Designing a minibinder against RNA-free ribonuclease P

The target is RNA-free ribonuclease P from an unclassified Hydrogenobaculum: MQDNVIIDTSIFTNPNIYKSISLEQPIDAIEAFIGLTHKSSKKIYMPRTVYIELCKVVDLESIKSRFESSIIIKSPNRCNITINALALFDFVEDMRIRINKGLRIAEEFARDKTQDIQNTISKLREKYKEALRQGTLDSKEDVDVILLALELNGVILSGDEGINSWADKFGIRTVNPLFIQEFLSF

The starting minibinder: NIVDRVIRKARRVLRRDPSADEEEVRSVIDRIRRAEDAGDESEVRRLLVALFLALPPGHFNMYLLLN

A model of the two together, with the target as the first chain:
Amino acid sequence: MQDNVIIDTSIFTNPNIYKSISLEQPIDAIEAFIGLTHKSSKKIYMPRTVYIELCKVVDLESIKSRFESSIIIKSPNRCNITINALALFDFVEDMRIRINKGLRIAEEFARDKTQDIQNTISKLREKYKEALRQGTLDSKEDVDVILLALELNGVILSGDEGINSWADKFGIRTVNPLFIQEFLSF
Amino acid sequence: NIVDRVIRKARRVLRRDPSADEEEVRSVIDRIRRAEDAGDESEVRRLLVALFLALPPGHFNMYLLLN
């Protein structure tokens, strides 16, 4: 039921999360989380794609054995997971809206008569990234968090806006990571 | 405050979704209020998680409400 928890990197790497409990670095957040898992009856999972991403930004070598004994590294079975048709419908519509917004941004900048083409290109790139990126599943790692939660009928614990927003559309429960300790004690 | 916002959202879900377990949700709300009256902030936080978990999935997202 709510015994399976899927995590991403954000609970360790987002300063807004770990500094809220007076920790200073991602490695401190990881060690504190491992300690909480030992007191909890919950099974904690991380997709392998997400684990690879974490290893790129945090040196886990000194605690790798403890991490892997406390957190189950598991890829979703992508061929054997069903999704809600409404969620697919909404995802395609969201993508279409973002593509259209990107086109309007490009058209606006194409009509810009300023003399500084480099500044115009820089502004275009910034607005384009913002329009296409915010509040969506923008990586295979994010998708794997969703897929693994569906496979395991689990709860997602993430500070990523796109993951939380799309988990809601897929009918997956989420818990705000500022409540990690309370949730794991359940 | 945040507790009032969460409770209002939970009550809205009860009105709109007949699959919601009204008895369980109302019981958790009552417990939140008693913990609040007792000044037990850690119990309030724990019970807010319990309230989110008692609601049907897809109607209530703790991250979005609190951020």
């Amino acid at each position: 039921m709510q015994d399976n928890v899927i995590i991403d990197t954000s609970i360790f790497t987002n300063p807004n999360i770990y500094k809220s409990i007076s920790l200073e670095q991602p490695i401190d957040a990881i060690e504190a989380f491992i300690g909480l898992t030992h007191k909890s009856s919950k099974k904690i999972y991380m997709p392998r794609t997400v684990y690879i991403e974490l290893c790129k930004v945090v040196d886990l070598e000194s605690i790798k054995s403890r991490f892997e004994s406390s957190i189950i590294i598991k890829s979703p079975n992508r061929c054997n997971i069903t999704i809600n048709a409404l969620a697919l419908f909404d995802f395609v519509e969201d993508m279409r809206i973002r593509i259209n917004k990107g086109l309007r941004i490009a058209e606006e900048f194409a009509r810009d008569k300023t003399q500084d083409i480099q500044n115009t290109i820089s502004k275009l790139r910034e607005k384009y990234k913002e329009a296409l990126r915010q509040g969506t599943l923008d990586s295979k790692e994010d998708v794997d968090v969703i897929l693994l939660a569906l496979e395991l009928n689990g709860v997602i614990l993430s500070g990523d806006e796109g993951i939380n927003s799309w988990a809601d559309k897929f009918g997956i429960r989420t818990v705000n990571p500022l409540f990690i300790q309370e949730f794991l004690s359940f | 405050n945040i507790v009032d916002r969460v409770i209002r959202k939970a009550r809205r879900v009860l009105r709109r979704d007949p699959s919601a377990d009204e008895e369980e949700v109302r019981s958790v709300i009552d417990r939140i209020r008693r913990a609040e009256d007792a000044g037990d902030e850690s119990e309030v936080r724990r019970l807010l998680v319990a309230l989110f978990l008692a609601l049907p999935p897809g109607h209530f997202n703790m991250y979005l409400l609190l951020n």

Every structure and binding outcome here is a prediction from a modelled interface, not a measurement.

1. Against the target, R45H with L55W makes for a worse predicted binder than the starting design, which remains the template, meaning the best design so far. Binder Arg45, in helix 3, forms a salt bridge with target Glu182, hydrogen-bonds to the Leu178 backbone and lies against Phe179. Binder Leu55, in the following loop, bonds through its backbone to target Arg173. The mutant cannot be placed reliably on the target. A shorter, mostly neutral histidine would probably lose the salt bridge, though the bulky tryptophan may also matter.

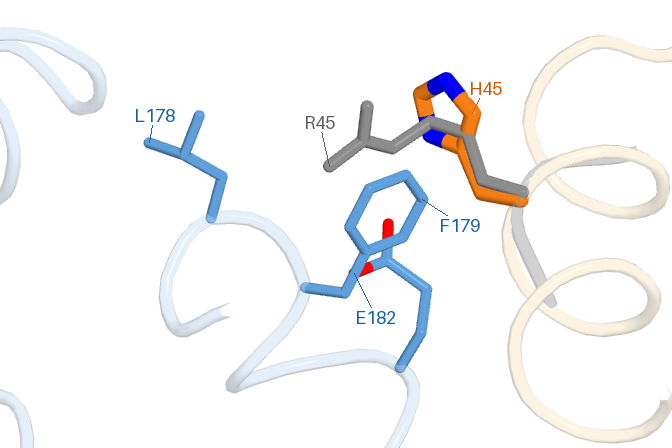
R45H overlaid on the template's pose, with the old side chain gray, the new one orange, and target Leu178, Phe179 and Glu182 blue. In every panel, a dashed line is a polar contact in that particular model; a bond that most other predictions lack is treated as absent in the text.

2. L55W with P57T may render the binder less potent than the template in predicted binding. Binder Pro57 rests against target Gly171 and Arg173, close to the backbone bond made by binder Leu55. The mutant's contacts are uncertain, but removing a rigid proline while adding a large ring could reshape this loop.

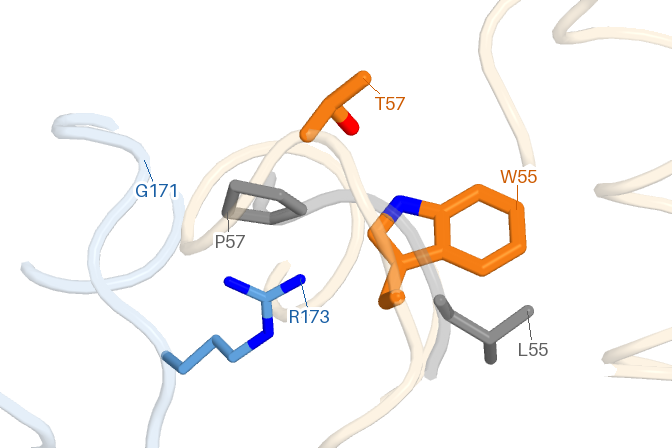
P57T and L55W overlaid on the template's pose, beside target Gly171 and Arg173.

3. The binder bearing I2A and L66F is predicted to outperform the template, and both replacements are carried forward. Binder position 2, in helix 1, has no persistent target contact before or after. In helix 4, Leu66 touches target Asn176 and Phe179, whereas Phe66 touches only Phe179. Pairing aromatic rings is a plausible benefit, although an indirect effect of Ala2 cannot be excluded.

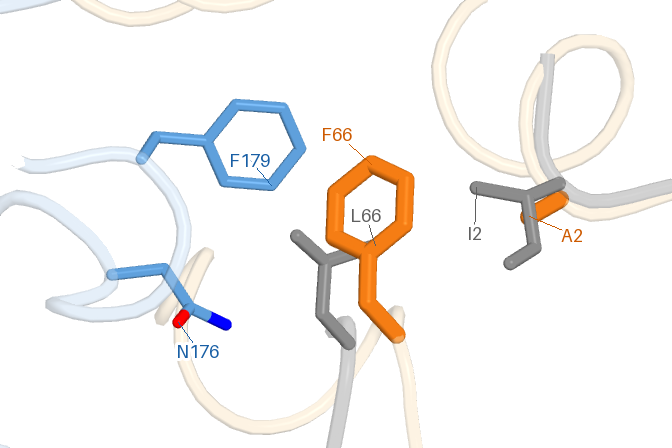
L66F and I2A, shown with target Asn176 and Phe179.

4. F52I with F60L makes for a worse binder in the prediction, so the template stays. Binder Phe52, in helix 3, sits against target Thr174 and Val175, while loop residue Phe60 only grazes target Asp168. No dependable bound structure emerges for the mutant. Isoleucine branches close to the backbone and may fit this helical site poorly, but its effect is not separated from that of Leu60.

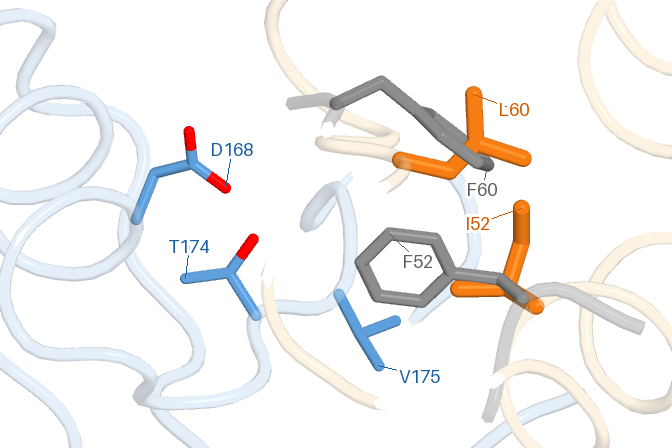
F52I and F60L, shown with target Asp168, Thr174 and Val175.

5. Y63E with F66M is expected to render the binder less potent than the template. Binder Tyr63, in helix 4, hydrogen-bonds to the backbone of target Gly159 and lies against Asn164, Asn176 and Pro177; binder Phe66 meets target Phe179. The mutant's placement is unresolved. Both rings are gone, and glutamate brings negative charge toward a stretch containing target Asp160 and Glu161, either of which could be costly.

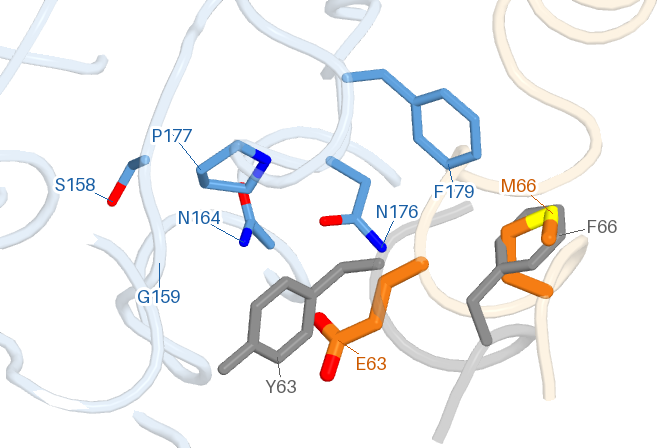
Y63E and F66M among target Gly159, Asn164, Asn176, Pro177 and Phe179.

6. The binder bearing L53Y outperforms the template in the model and takes its place. Leu53, in binder helix 3, only brushes target Arg173 and Phe183. Tyr53 reaches target Met1, Asp3, Phe183 and Phe186, and hydrogen-bonds to Asp3 and Lys42. Tyrosine seems to suit this mixed site by offering a ring to the nonpolar residues and a hydroxyl to the polar ones. The gain comes despite binder Arg46 and Val49 losing their packing against target Phe186 and Phe179, respectively.

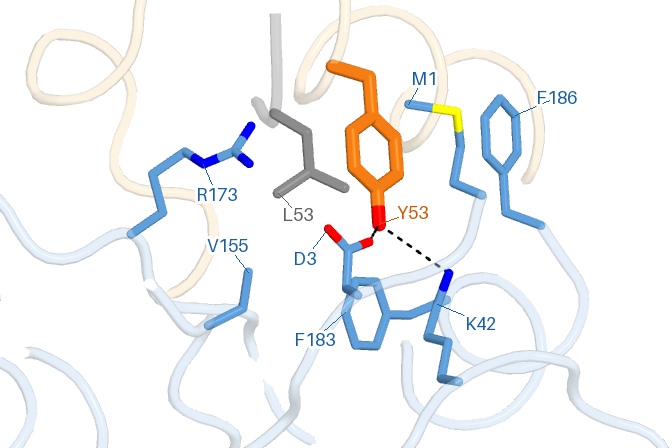
L53Y among target Met1, Asp3, Lys42, Arg173, Phe183 and Phe186.

7. Against the target, R46G with F52I makes for a far worse predicted binder. In the template, binder Arg46 skims target Glu182 and Phe186, and binder Phe52 leans on target Arg173 and Val175. The mutant has no trustworthy placement. Glycine favors helices much less than arginine does, so it may loosen helix 3, adding to any poor fit of Ile52.

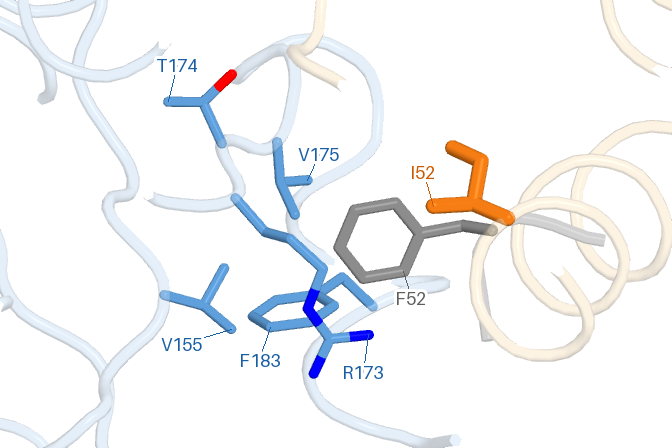
F52I overlaid on the template's pose, near target Arg173, Thr174 and Val175.

8. Y53W may render the binder far less potent than the template, according to the model. Binder Trp53 keeps contact with target Met1, Phe183 and Phe186 and adds Gln2, Val155 and Arg173, while binder Val49 regains target Phe179. However, the hydrogen bonds to target Asp3 and Lys42 disappear. This single replacement suggests that broader packing cannot make up for a well-placed hydroxyl, and Tyr53 stays.

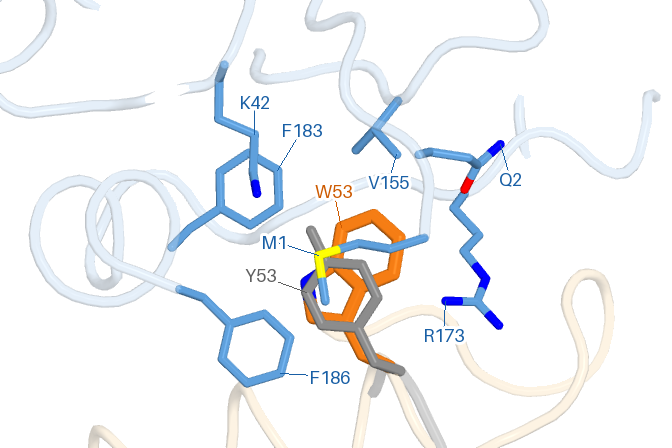
Y53W among target Met1, Gln2, Lys42, Val155, Arg173, Phe183 and Phe186.

9. The binder bearing R45Y and Y53W is predicted to underperform the template by a wide margin. Its contacts cannot be assigned, but it lacks both the Arg45 charge that pairs with target Glu182 and the Tyr53 hydroxyl suited to target Asp3 and Lys42. Since Y53W alone is already very costly, the share due to Tyr45 is unknown.

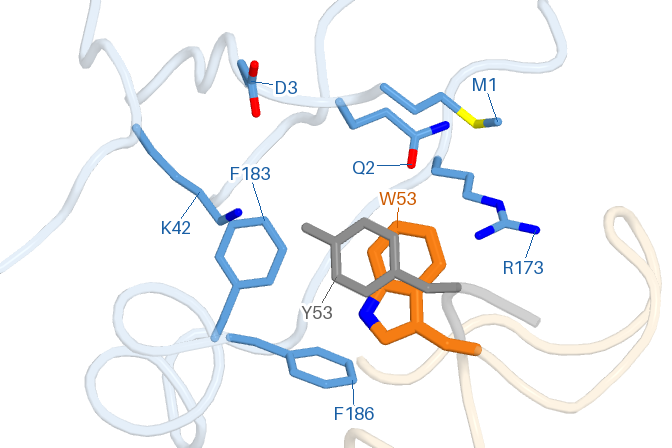
Y53W, shown with target Met1, Asp3, Lys42, Phe183 and Phe186.

10. Y53R with F66I makes for a much worse binder in the model. The template sets Tyr53 against target Phe183 and Phe186, and its Phe66 against target Phe179. The mutant gives up both rings and settles into no clear binding arrangement. Arginine could also be repelled by target Lys42 and Arg173.

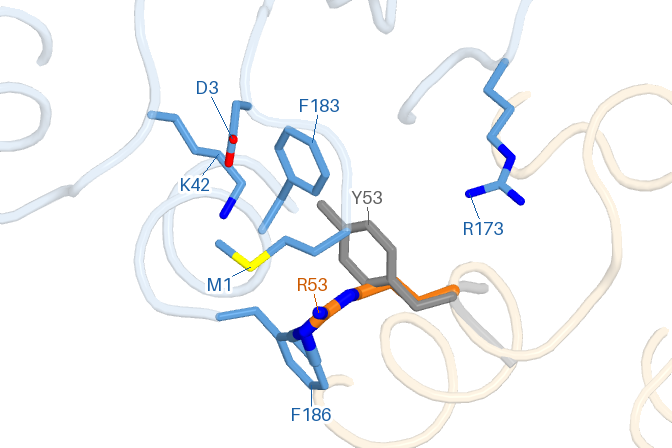
Y53R near target Asp3, Lys42, Arg173, Phe183 and Phe186.

11. R45W with N61Q is predicted to render the binder far less potent than the template. Tryptophan cannot reproduce the salt bridge from binder Arg45 to target Glu182. In the binder's loop, Asn61 hydrogen-bonds to target Thr174, and glutamine's extra methylene may push the amide out of position. Both explanations are tentative, since the mutant's bound geometry is uncertain.

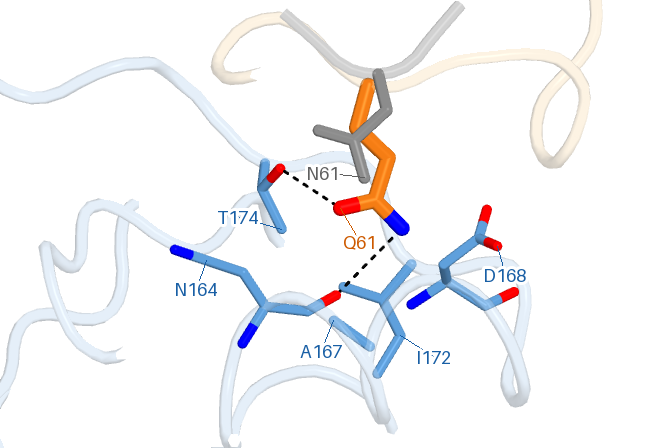
N61Q near target Asn164, Asp168 and Thr174.

12. The binder bearing V49Y and A50F falls far short of the template in computed binding. On binder helix 3, Val49 fits against target Glu182, Phe183 and Phe186, and its neighbour Ala50 meets that same Phe186. The model cannot seat the mutant convincingly. The helices probably approach too closely here to admit two large rings, even though the target surface is itself aromatic.

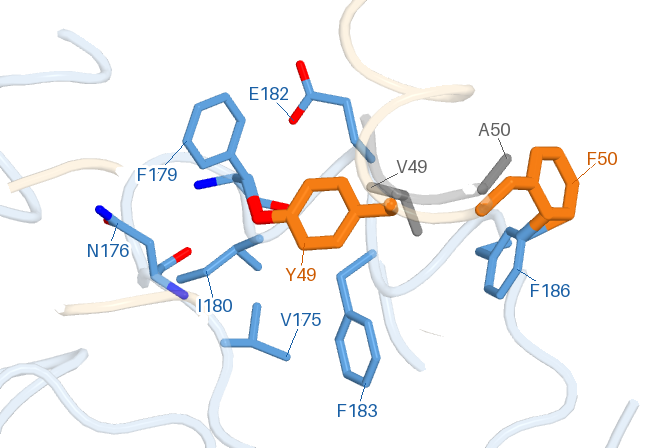
V49Y and A50F, shown with target Phe179, Glu182, Phe183 and Phe186.

13. Against the target, S42K with Y53E makes for a far worse predicted binder. Binder Ser42, in helix 3, has no lasting target contact, so suspicion falls mainly on position 53, although the mutant's own contacts are unknown. Glutamate might pair with target Lys42, but it would face the like charge of Asp3 and offer no ring to Phe183 and Phe186.

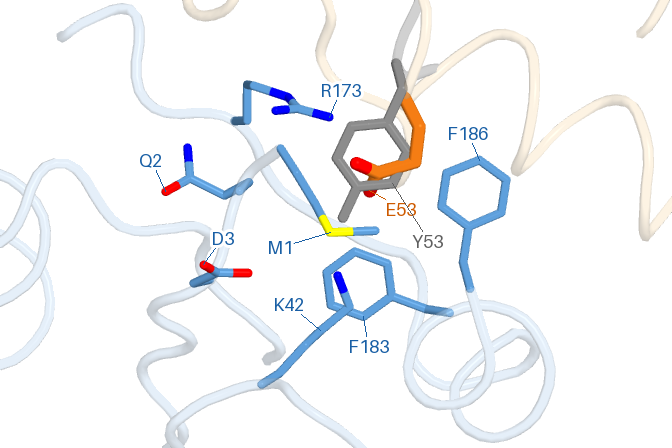
Y53E near target Met1, Asp3, Lys42, Phe183 and Phe186.

14. R45V with L48V may leave the binder much less potent than the template, as modelled. Binder Arg45 and Leu48 both reach from helix 3 to target Phe179, and the arginine also holds target Leu178 and Glu182. No reliable complex is obtained. Two short valines would likely cover Phe179 less well, and neither side chain can supply the polar bonds.

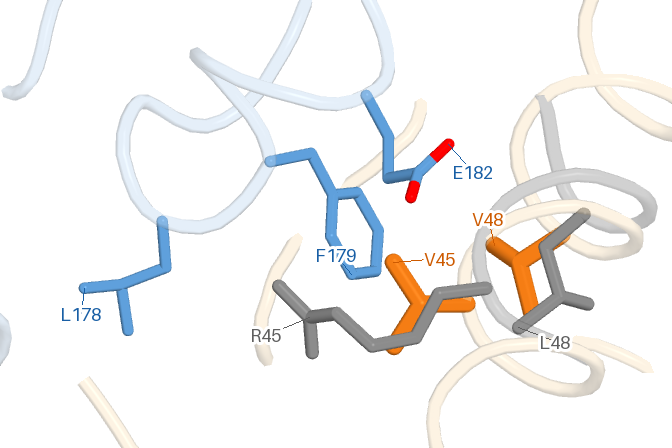
R45V and L48V beside target Leu178, Phe179 and Glu182.

15. The binder bearing H59G and N67S is predicted to outperform the template, and both replacements are kept. Binder loop position 59 has no consistent target contact with either residue, and terminal position 67 only grazes target Asn176 in both designs. The contacts do not explain the gain; glycine may simply let the loop bend more comfortably.

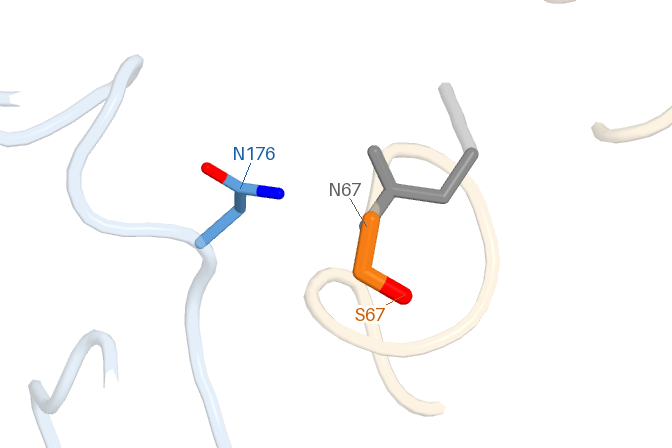
N67S beside target Asn176.

16. V49A with M62Q makes for a far worse predicted binder than the new template. Binder Val49 contacts target Glu182, Phe183 and Phe186. Binder Met62, in helix 4, lies against target Val175 and Phe179 and shares a backbone hydrogen bond with Thr174. The mutant's position is ill defined, but shrinking one side chain and making the other polar plausibly weakens the hydrophobic centre of the interface.

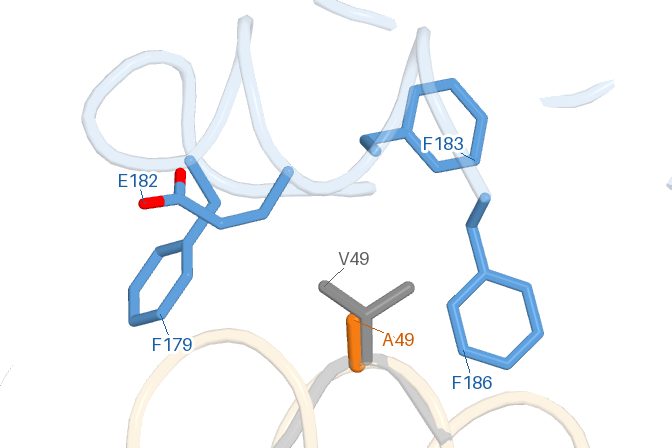
V49A overlaid on the template's pose, near target Phe179, Glu182, Phe183 and Phe186.

17. Y53Q with Y63W is expected to render the binder far less potent than the template. Glutamine can form hydrogen bonds, but lacks the ring that binder Tyr53 presents to target Phe183 and Phe186. Binder Tyr63 nestles among target Gly159, Glu161, Asn164, Asn176 and Pro177, where tryptophan may be too large. The mutant yields no firm structure of the complex, and either replacement could be responsible.

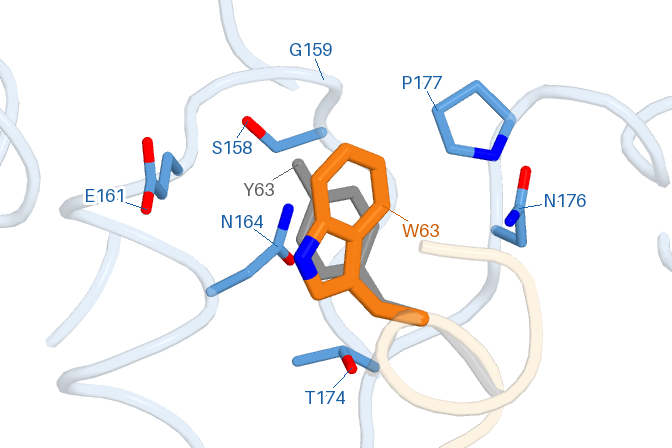
Y63W among target Gly159, Glu161, Asn164, Asn176 and Pro177.

18. The binder bearing L48Y and F52L is predicted to outperform the template by a wide margin, and both replacements are kept. Binder Tyr48 meets target Phe179, as leucine does in the template. Binder Leu52 retains the packing and backbone bond with target Arg173 but gives up Val175. Nearby, binder Tyr53 trades its contacts with target Asp3 for packing against Gln2 and a hydrogen bond to that residue's backbone, while its own backbone gains a bond to target Arg173. Binder Asn61 loses a hydrogen bond to target Asp168. An added ring beside Phe179 and a reseated Tyr53 may explain the gain, but neither replacement is tested alone.

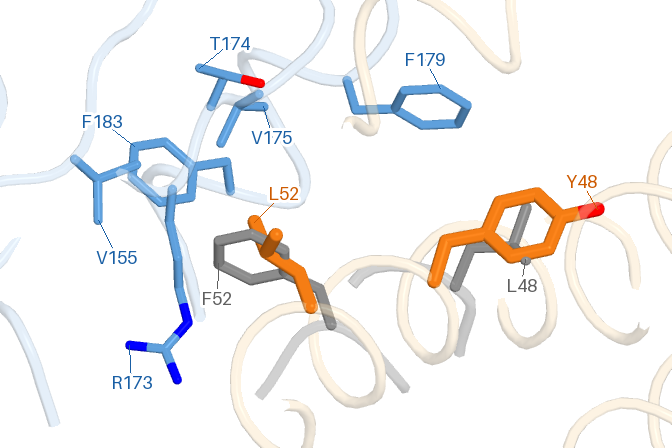
F52L and L48Y, shown with target Arg173, Val175, Phe179 and Phe183.

The best design overall carries I2A, L48Y, F52L, L53Y, H59G, L66F and N67S. Its interface is modelled with confidence, and it is predicted to bind far better than the start.

Its sequence: NAVDRVIRKARRVLRRDPSADEEEVRSVIDRIRRAEDAGDESEVRRLYVALLYALPPGGFNMYLLFS

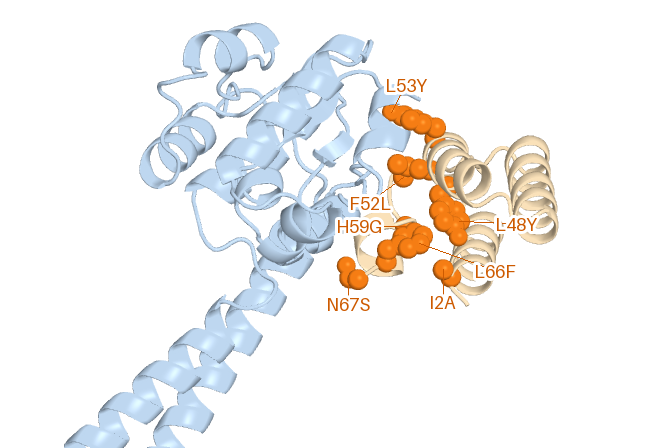
The whole final complex, with the target pale blue, the binder pale orange and the side chains that differ from the start as orange spheres.

The predictions favor a binder that covers target Phe179, Phe183 and Phe186 while satisfying the polar groups around them. The clearest preference is tyrosine at binder position 53, with its ring against target Phe183 and Phe186 and its hydroxyl near Lys42 and the target's N-terminus. Both leucine and tryptophan do worse there in direct comparisons.

The other preferences rest on paired replacements and are less certain. Around target Phe179, the predictions favor aromatic residues at binder positions 48 and 66, a nonpolar Met62, and Arg45 for its salt bridge to target Glu182. They favor compact Val49 and Ala50 where the helices meet, and Leu52 in company with Tyr48. On the polar side, binder Asn61 bonds to target Thr174 and binder Tyr63 to the backbone of target Gly159, while the binder's backbone at Leu55 and Gly59 holds target Arg173 and Asp168, respectively.

The same predictions argue against removing the charge at binder position 45, crowding 49 and 50, putting glycine at 46 or isoleucine at 52, placing tryptophan at 55, or exchanging the tyrosines at 53 and 63 for charged or larger side chains.